# Supplementary Note: Sequential Interface Edits to a Nanobody Against a DUF2703 Domain-Containing Protein

The target is a DUF2703 domain-containing protein from Chloroflexota; the sequence shown may be one domain of it.

Target sequence: MEVTMVLTELGKKYHDDIRKLLRESLAEAGLPDQPVEETMIRNDEEALPTKCLGSPTIRIDGFDVEYMEREPDERSAGVRYFNTMAGWKPIPEKGMLVRALQRAKERDQGK

Starting nanobody (VHH) sequence: QVQLQESGGGLVQAGGSLRLSCAASGNISTSSGMGWYRQAPGKEREFVAAIIGDGTTEYADSVKGRFTISRDNAKNTVYLQMNSLKPEDTAVYYCASQNPFYWGQGTQVTVSS

Folding the sequences together gives this model.
């Protein structure tokens, strides 16, 4: 399993909360020792080669945790807002991350 | 760089209907969501409805079955059809874009009993 995260300068206000949330989600999914490959970018020019959708962009085995296979082509180094039951938030819900991790575990173990 | 322009607010009797419109200008991804929030006097701004790029919709429980959000991607415009309006729906309604995140200036909806 490969877990990657792109963070951006414009989103730095949320970095510590996002890192904590991802670690908690990994632990809840039974993957407390799973490495996260983190990339820090500064601007939209760097968003193209890193495929950044805004901060944070979290991918599991190359699939974005929100979009999955339906990932858009547009790239941004701005703050990313996630769809949550309470509206749009700059930090994803733990449930979104845990579900994405559990799907990836099932692919690796049962497929 | 996103500008949001709401229209369609006004005064309506309870049980009536209104249709809000929000035209967006600037760079909004077709994969990004648009939606509506509202703020009643003395209350916090609350989520009403959203539609995202694949057509998926979300509604606050208080409006489910009465409100319908729709989007015209060619016009970069989102609509909120509000039916069976109640005095509790009285608020300033704000259009919002998801990514990038912006608010409109708001349009007043007043539902009289």
């Amino acid at each position: 399993m490969e877990v990657t995260m792109v963070l951006t300068e414009l989103g730095k206000k949320y970095h510590d909360d996002i890192r904590k949330l991802l670690r908690e989600s990994l632990a809840e999914a039974g993957l407390p020792d799973q490495p996260v490959e983190e990339t820090m970018i500064r601007n939209d020019e760097e968003a193209l080669p890193t495929k950044c959708l805004g901060s944070p962009t979290i991918r599991i085995d190359g699939f974005d945790v929100e979009y999955m296979e339906r990932e858009p082509d547009e790239r941004s180094a701005g703050v990313r807002y996630f769809n949550t039951m309470a509206g749009w938030k700059p930090i994803p819900e733990k449930g979104m991350l845990v579900r994405a991790l559990q799907r990836a575990k099932e692919r690796d173990q049962g497929k | 760089q996103v500008q949001l322009q709401e229209s369609g607010g006004g005064l309506v009797q309870a049980g009536g209907s209104l249709r809000l419109s929000c035209a967006a200008s600037g760079n909004i991804s077709t994969s990004s969501g648009m939606g509506w929030y509202r703020q009643a006097p003395g209350k916090e701004r609350e989520f009403v409805a959203a539609i995202i790029g694949d057509g998926t919709t979300e509604y606050a429980d208080s409006v489910k079955g009465r409100f319908t959000i729709s989007r015209d991607n060619a016009k970069n415009t989102v609509y909120l059809q509000m039916n069976s309006l109640k005095p509790e729906d009285t608020a300033v309604y704000y259009c919002a874009s998801q990514n990038p995140f912006y608010w409109g200036q708001g349009t007043q909806v007043t539902v009289s009993s």

Structures and outcomes alike are computed: each effect below is read from a predicted complex and its modelled interface, not from a binding measurement.

## Candidate 1: N99W

The first candidate makes the edit N99W in CDR3 of the starting design, which serves as the template. (Residues are counted sequentially along each chain, not by an antibody numbering scheme.) It is expected to be a weaker binder. In the template, the side chain of N99 hydrogen-bonds to the backbone of the target's Y81. W99 has no reliably placed position in the model, so that polar contact has no clear replacement. Tryptophan is much larger than asparagine, and its bulk is probably hard to fit here. The template stays as it was.

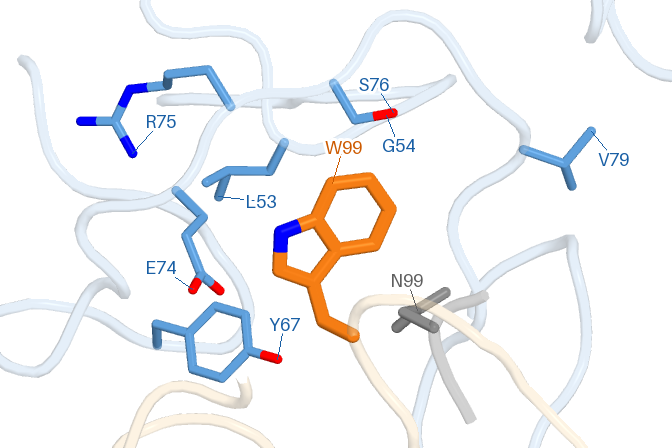
Close-up of N99W, with the old side chain in gray, the new one in orange and the target's L53, G54, Y67, E74, R75, S76 and V79 in blue. The close-ups each come from a single predicted structure, whose polar contacts are dashed; the text follows the consensus of the predictions, so the two can differ.

## Candidate 2: E58L

This candidate edits CDR2, replacing an acidic residue with a greasy one: E58L. The edit is predicted to strengthen binding. E58 has no steady partner on the target, and L58 at first makes only light contact with the target's T84. Elsewhere, the binder's Q98 gains a hydrogen bond to the target's N83. The new contacts are modest, but a likely factor is that leucine removes a charge that had no partner at the interface. E58L is carried forward into the template.

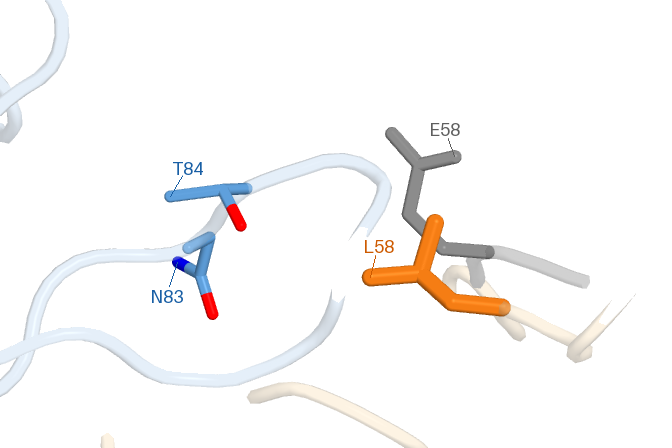
Close-up of E58L, with the target's N83 and T84.

## Candidate 3: F101L

In CDR3, F101L exchanges an aromatic ring for a smaller, branched aliphatic side chain. The modelled interface improves. Both the old and the new residue rest against the target's Y81 and W88, so the edit keeps its own hydrophobic contacts. What changes is next door: the binder's framework residue Y37 now packs against W88 as well. Leucine's smaller size may leave room for that tyrosine. F101L joins E58L in the template.

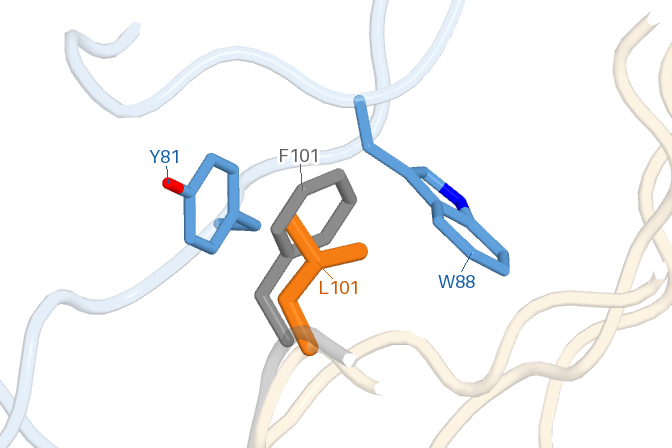
Close-up of F101L, with the target's Y81 and W88.

## Candidate 4: T30S and N99F

Two edits come together here: T30S in CDR1 and N99F in CDR3. The pair is expected to make a weaker binder. Position 30 has no steady target contact before or after. N99, which hydrogen-bonds to the backbone of the target's Y81 and lies against that residue, gives way to F99, which spreads over the target's L53, P72, E74, R75 and S76.

The surroundings change too. The binder's S31 gains contact with the target's Y67 and a hydrogen bond to the backbone of R70, but leaves P72, while Q98 gains a hydrogen bond to E66. S29 loses its hydrogen bond to E74, and L58 loses its packing against N83. One reading is that a large ring at position 99 gains surface of its own at the expense of its neighbours, though the paired edits cannot be separated here. Neither is kept.

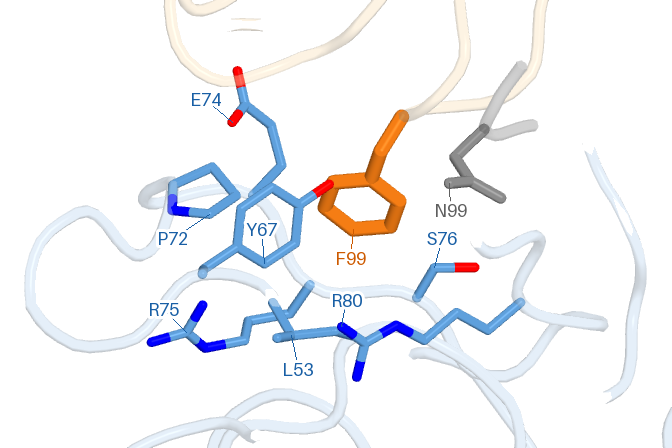
Close-up of N99F, with the target's L53, Y67, P72, E74, R75, S76 and R80.

## Candidate 5: T30S and N99P

T30S appears again, now alongside N99P. This pair is predicted to strengthen binding. S30 still has no steady contact. P99 gives up asparagine's contacts with the target's Y81 and settles against Y67 and P72, and the whole binder shifts its pose.

In the new pose, the binder's S29 trades its hydrogen bond to E74 for contact with P72. S31 reaches Y67 and hydrogen-bonds to the backbone of R70. There are costs: Y37 loses its hydrogen bond to the backbone of W88, and F47 loses contact with A86. Since the previous candidate shares T30S, the difference between the two lies in proline versus phenylalanine at position 99; proline's compact, nonpolar ring plausibly suits the patch formed by Y67 and P72. The gain over the template still belongs to the pair, because T30S is not tested alone. Both edits are carried forward.

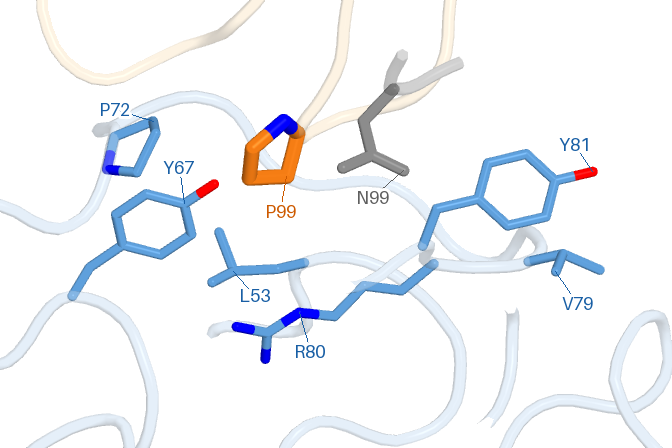
Close-up of N99P, with the target's L53, Y67, P72, V79, R80 and Y81.

## Candidate 6: S31E

S31E places a negative charge in CDR1, close to the target's R70. The modelled interface deteriorates sharply. E31 does form a salt bridge with R70, as its charge would suggest. However, S31 had been nestled against both Y67 and P72 while hydrogen-bonding to the backbone of R70, and all of those contacts go. The new charge pair apparently does not repay the loss of a small residue that serves three target residues at once. The template keeps S31.

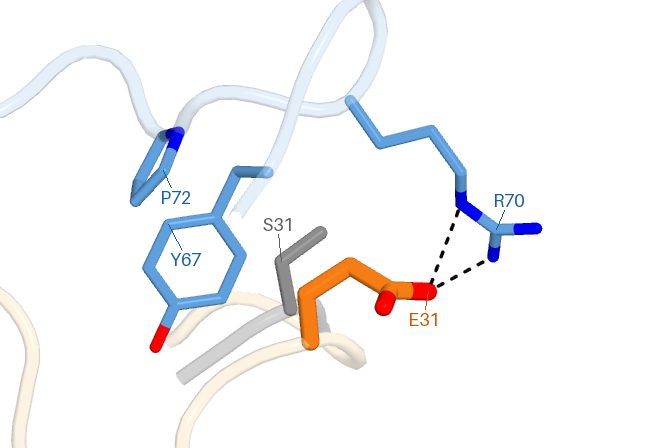
Close-up of S31E, with the target's Y67, R70 and P72.

## Candidate 7: L58T

L58T returns a polar side chain to the CDR2 position edited earlier. The candidate is predicted to bind far more weakly. In the current template, L58 packs against the target's N83 and G87; T58 contacts M85 instead. Y37 regains a hydrogen bond to the backbone of W88, but loses its packing on Y81, while S31 loses Y67 and F47 loses W88. Threonine is smaller and less greasy than leucine, and probably fills this spot less well. L58 stays.

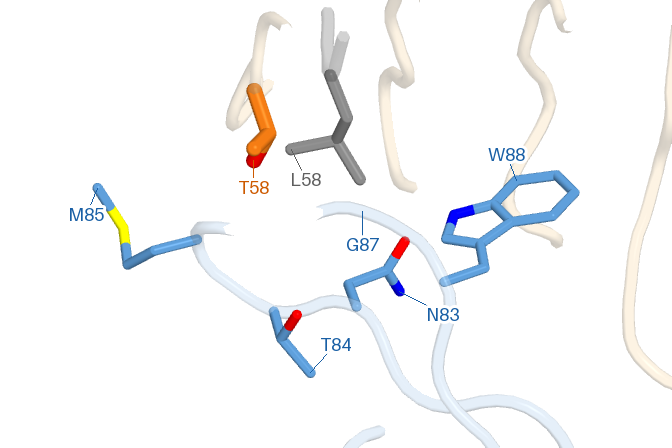
Close-up of L58T, with the target's N83, T84, M85, G87 and W88.

## Candidate 8: Y102K

Late in CDR3, Y102K swaps an aromatic residue for a positively charged one. It is expected to be a much weaker binder. Y102 hydrogen-bonds to the target's E74. Lysine's charge is opposite to that of E74, yet K102 finds no steady contact in the model, and Y37 also loses its packing on Y81. Opposite charge alone seems not to replace what tyrosine provides. The edit is dropped.

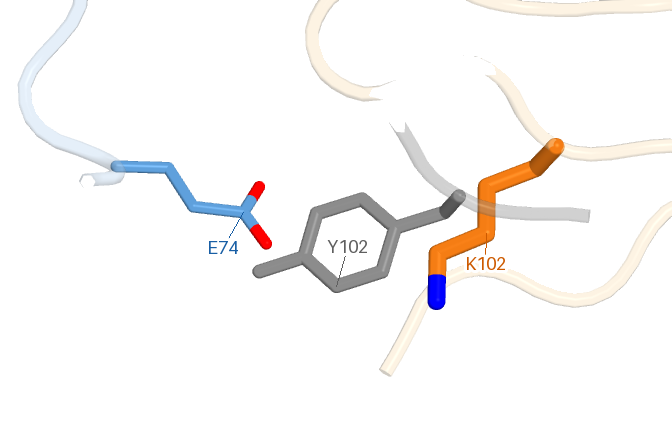
Close-up of Y102K, with the target's E74.

## Candidate 9: N27G

N27G removes a side chain at the start of CDR1. A large loss of binding is predicted. N27 makes only slight contact with the target's E74, and G27 is not confidently placed. So small a contact does not explain so large a drop, and the cause remains open. The template is unchanged.

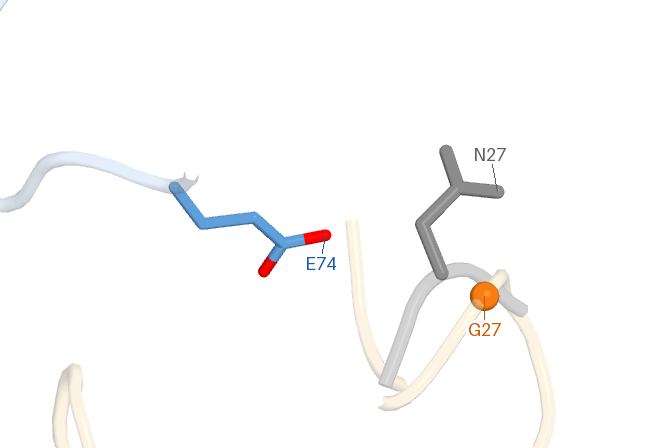
Close-up of N27G, with the target's E74.

## Candidate 10: G33L

G33L, also in CDR1, puts a bulky aliphatic side chain where there was none. The modelled interface becomes much worse. G33 lies at the edge of contact with the target's W88, and the model gives L33 no dependable position. Added bulk beside that large ring is a plausible problem, though the contacts do not prove it. Glycine is retained.

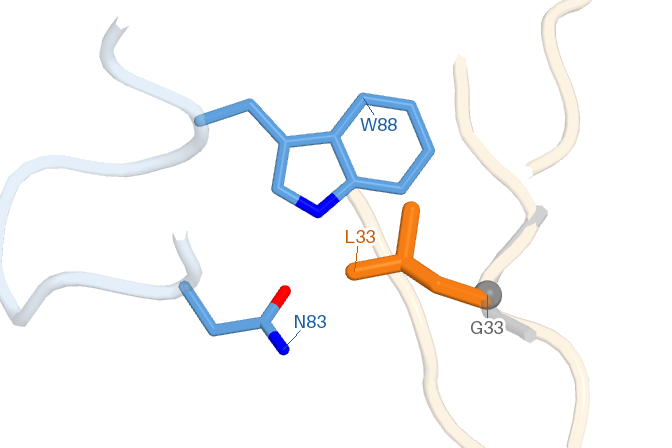
Close-up of G33L, laid onto the earlier design's pose, with the target's N83 and W88.

## Candidate 11: S31W

S31W tries a large aromatic residue at the CDR1 position where glutamate was tested. Binding is predicted to weaken greatly. W31 lies against the target's R70 but loses serine's contacts with Y67 and P72, along with the hydrogen bond to the backbone of R70. As with glutamate, a larger side chain engages R70 and gives up the rest, which suggests that small size matters here. S31 remains.

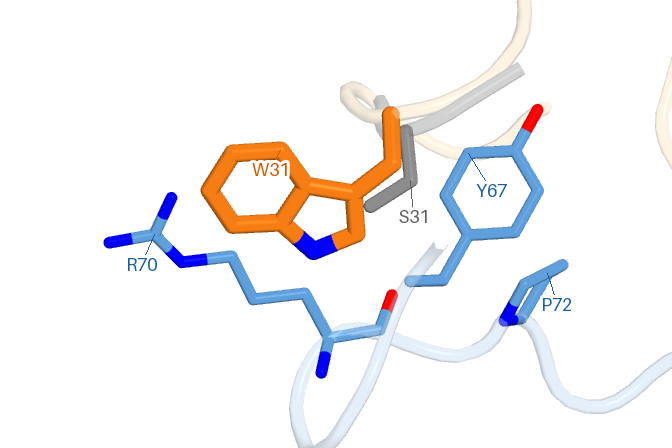
Close-up of S31W, with the target's Y67, R70 and P72.

## Candidate 12: S32A and P99I

This candidate combines S32A in CDR1 with P99I in CDR3. Together they are expected to make a far weaker binder. S32 only grazes the target's P72, whereas P99 packs against Y67 and P72. Neither replacement is placed with confidence, so the model cannot show which edit does the harm. Neither is adopted.

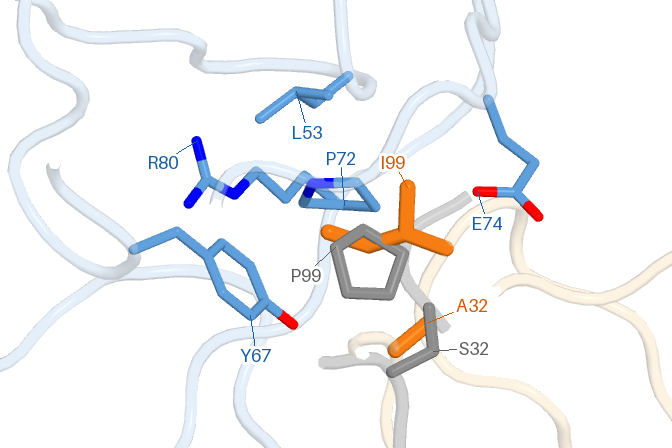
Close-up of P99I and S32A, with the target's L53, Y67, P72, E74 and R80.

## Candidate 13: L58V and S97T

L58V, a slight shortening in CDR2, is paired with S97T in CDR3. The modelled interface deteriorates badly. V58 keeps contact with the target's G87 but loses N83, while position 97 touches W88 lightly both before and after. Y37 gains a hydrogen bond to the backbone of W88, and S31 loses P72. Valine's shorter reach is a reasonable suspect, but S97T cannot be excluded. The template keeps L58 and S97.

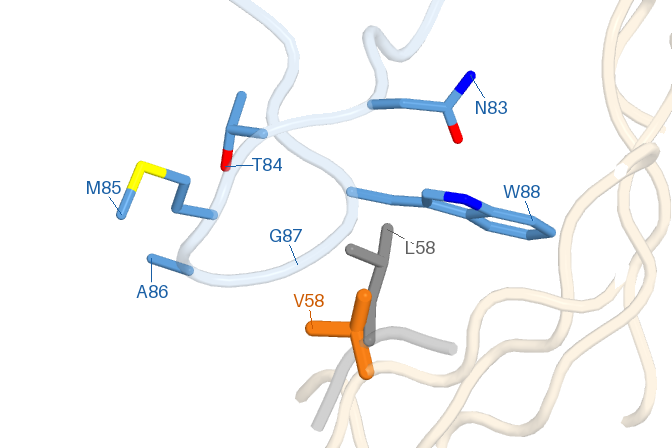
Close-up of L58V, with the target's N83, T84, M85, A86, G87 and W88.

## Candidate 14: G35F and I52R

Here G35F adds a large ring in CDR1 and I52R a long charged chain in CDR2. The pair is predicted to weaken binding severely. G35 sits lightly near the target's W88, and I52 packs against N83. Neither new side chain has a trustworthy position. Both edits add size, and one adds charge, so poor fit is likely, but the blame cannot be divided. Both are discarded.

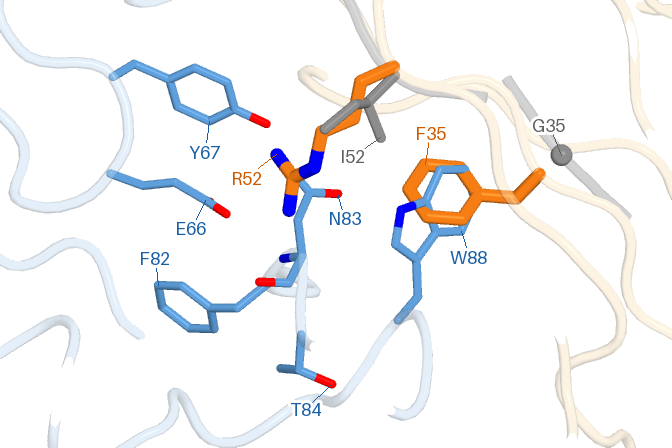
Close-up of I52R and G35F, laid onto the earlier design's pose, with the target's E66, Y67, F82, N83, T84 and W88.

## Candidate 15: P99I

P99I now stands alone. Even so, it is expected to be a much weaker binder. I99 keeps proline's contacts with the target's Y67 and P72 and adds L53, and Q98 gains hydrogen bonds to Y67 and N83. Against this, Q98 loses its packing on Y81, and Y102 loses its hydrogen bond to E74. Isoleucine's different shape may disturb its CDR3 neighbours. The result shows that P99I is enough for a large predicted loss, without clearing S32A. P99 stays.

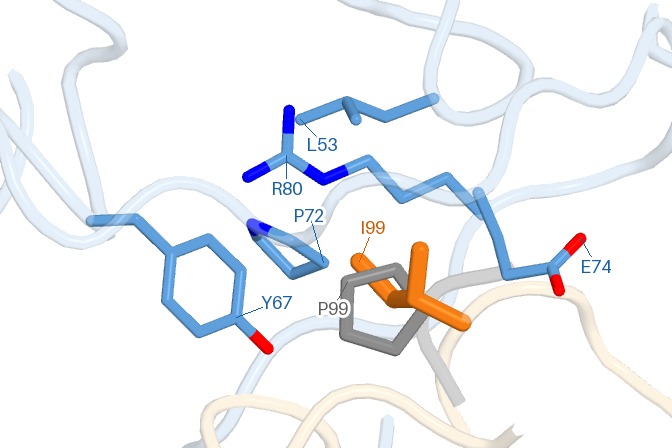
Close-up of P99I, with the target's L53, Y67, P72, E74 and R80.

## Candidate 16: L101F

L101F restores the starting design's phenylalanine within the current template. Binding is predicted to fall markedly. F101 touches both Y81 and W88 of the target, where L101 packs on Y81 alone, and Y102 gains contact with E74. Y37 also gains a hydrogen bond to the backbone of W88, but loses its packing on Y81. More contact at position 101 does not mean a better modelled interface; the larger ring may crowd Y37. L101 is kept.

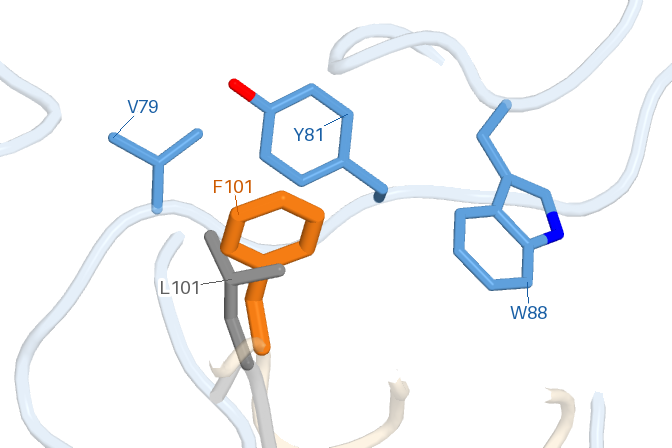
Close-up of L101F, with the target's V79, Y81 and W88.

## Final design: T30S, E58L, N99P and F101L

The best design overall is the template formed at candidate 5, with four edits to the starting sequence. It is predicted to bind far more strongly than the start, though confidence in its modelled interface is only moderate.

Final nanobody sequence: QVQLQESGGGLVQAGGSLRLSCAASGNISSSSGMGWYRQAPGKEREFVAAIIGDGTTLYADSVKGRFTISRDNAKNTVYLQMNSLKPEDTAVYYCASQPPLYWGQGTQVTVSS

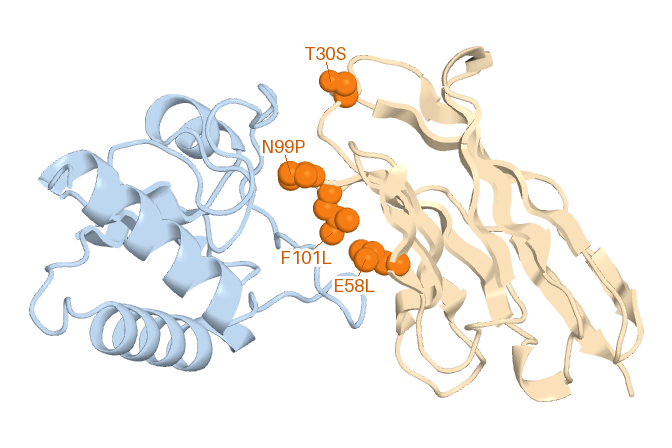
The whole final complex, with the target in pale blue, the binder in pale orange and the side chains that differ from the start as orange spheres.

## What this target wants from a binder

The predictions favor a snug, mostly nonpolar interface around the target's Y81 and W88, extending to Y67 and P72 on one side and N83 and G87 on the other. CDR3 carries much of it. Position 101 favors leucine over phenylalanine, in both directions tested. Position 99 favors compact proline: phenylalanine fares worse in the same pairing, and isoleucine fares far worse alone. Tyrosine at 102 is favored for its hydrogen bond to E74, which lysine does not replace.

In CDR2, position 58 favors leucine over glutamate and threonine; valine also looks poorer, with the doubt that S97T came with it. In CDR1, position 31 favors a small polar serine that can touch Y67 and P72 and hydrogen-bond to the backbone of R70. A salt bridge to R70 does not compensate for losing those contacts.

The predictions also advise against adding bulk at G33, and against removing the side chain of N27, for reasons the contacts leave unclear. G35 with I52, and S32, were edited only in combinations, so their separate roles are unresolved, as is any benefit of T30S. The broader lesson is to judge an edit by what its neighbours keep as well as by what the new side chain touches.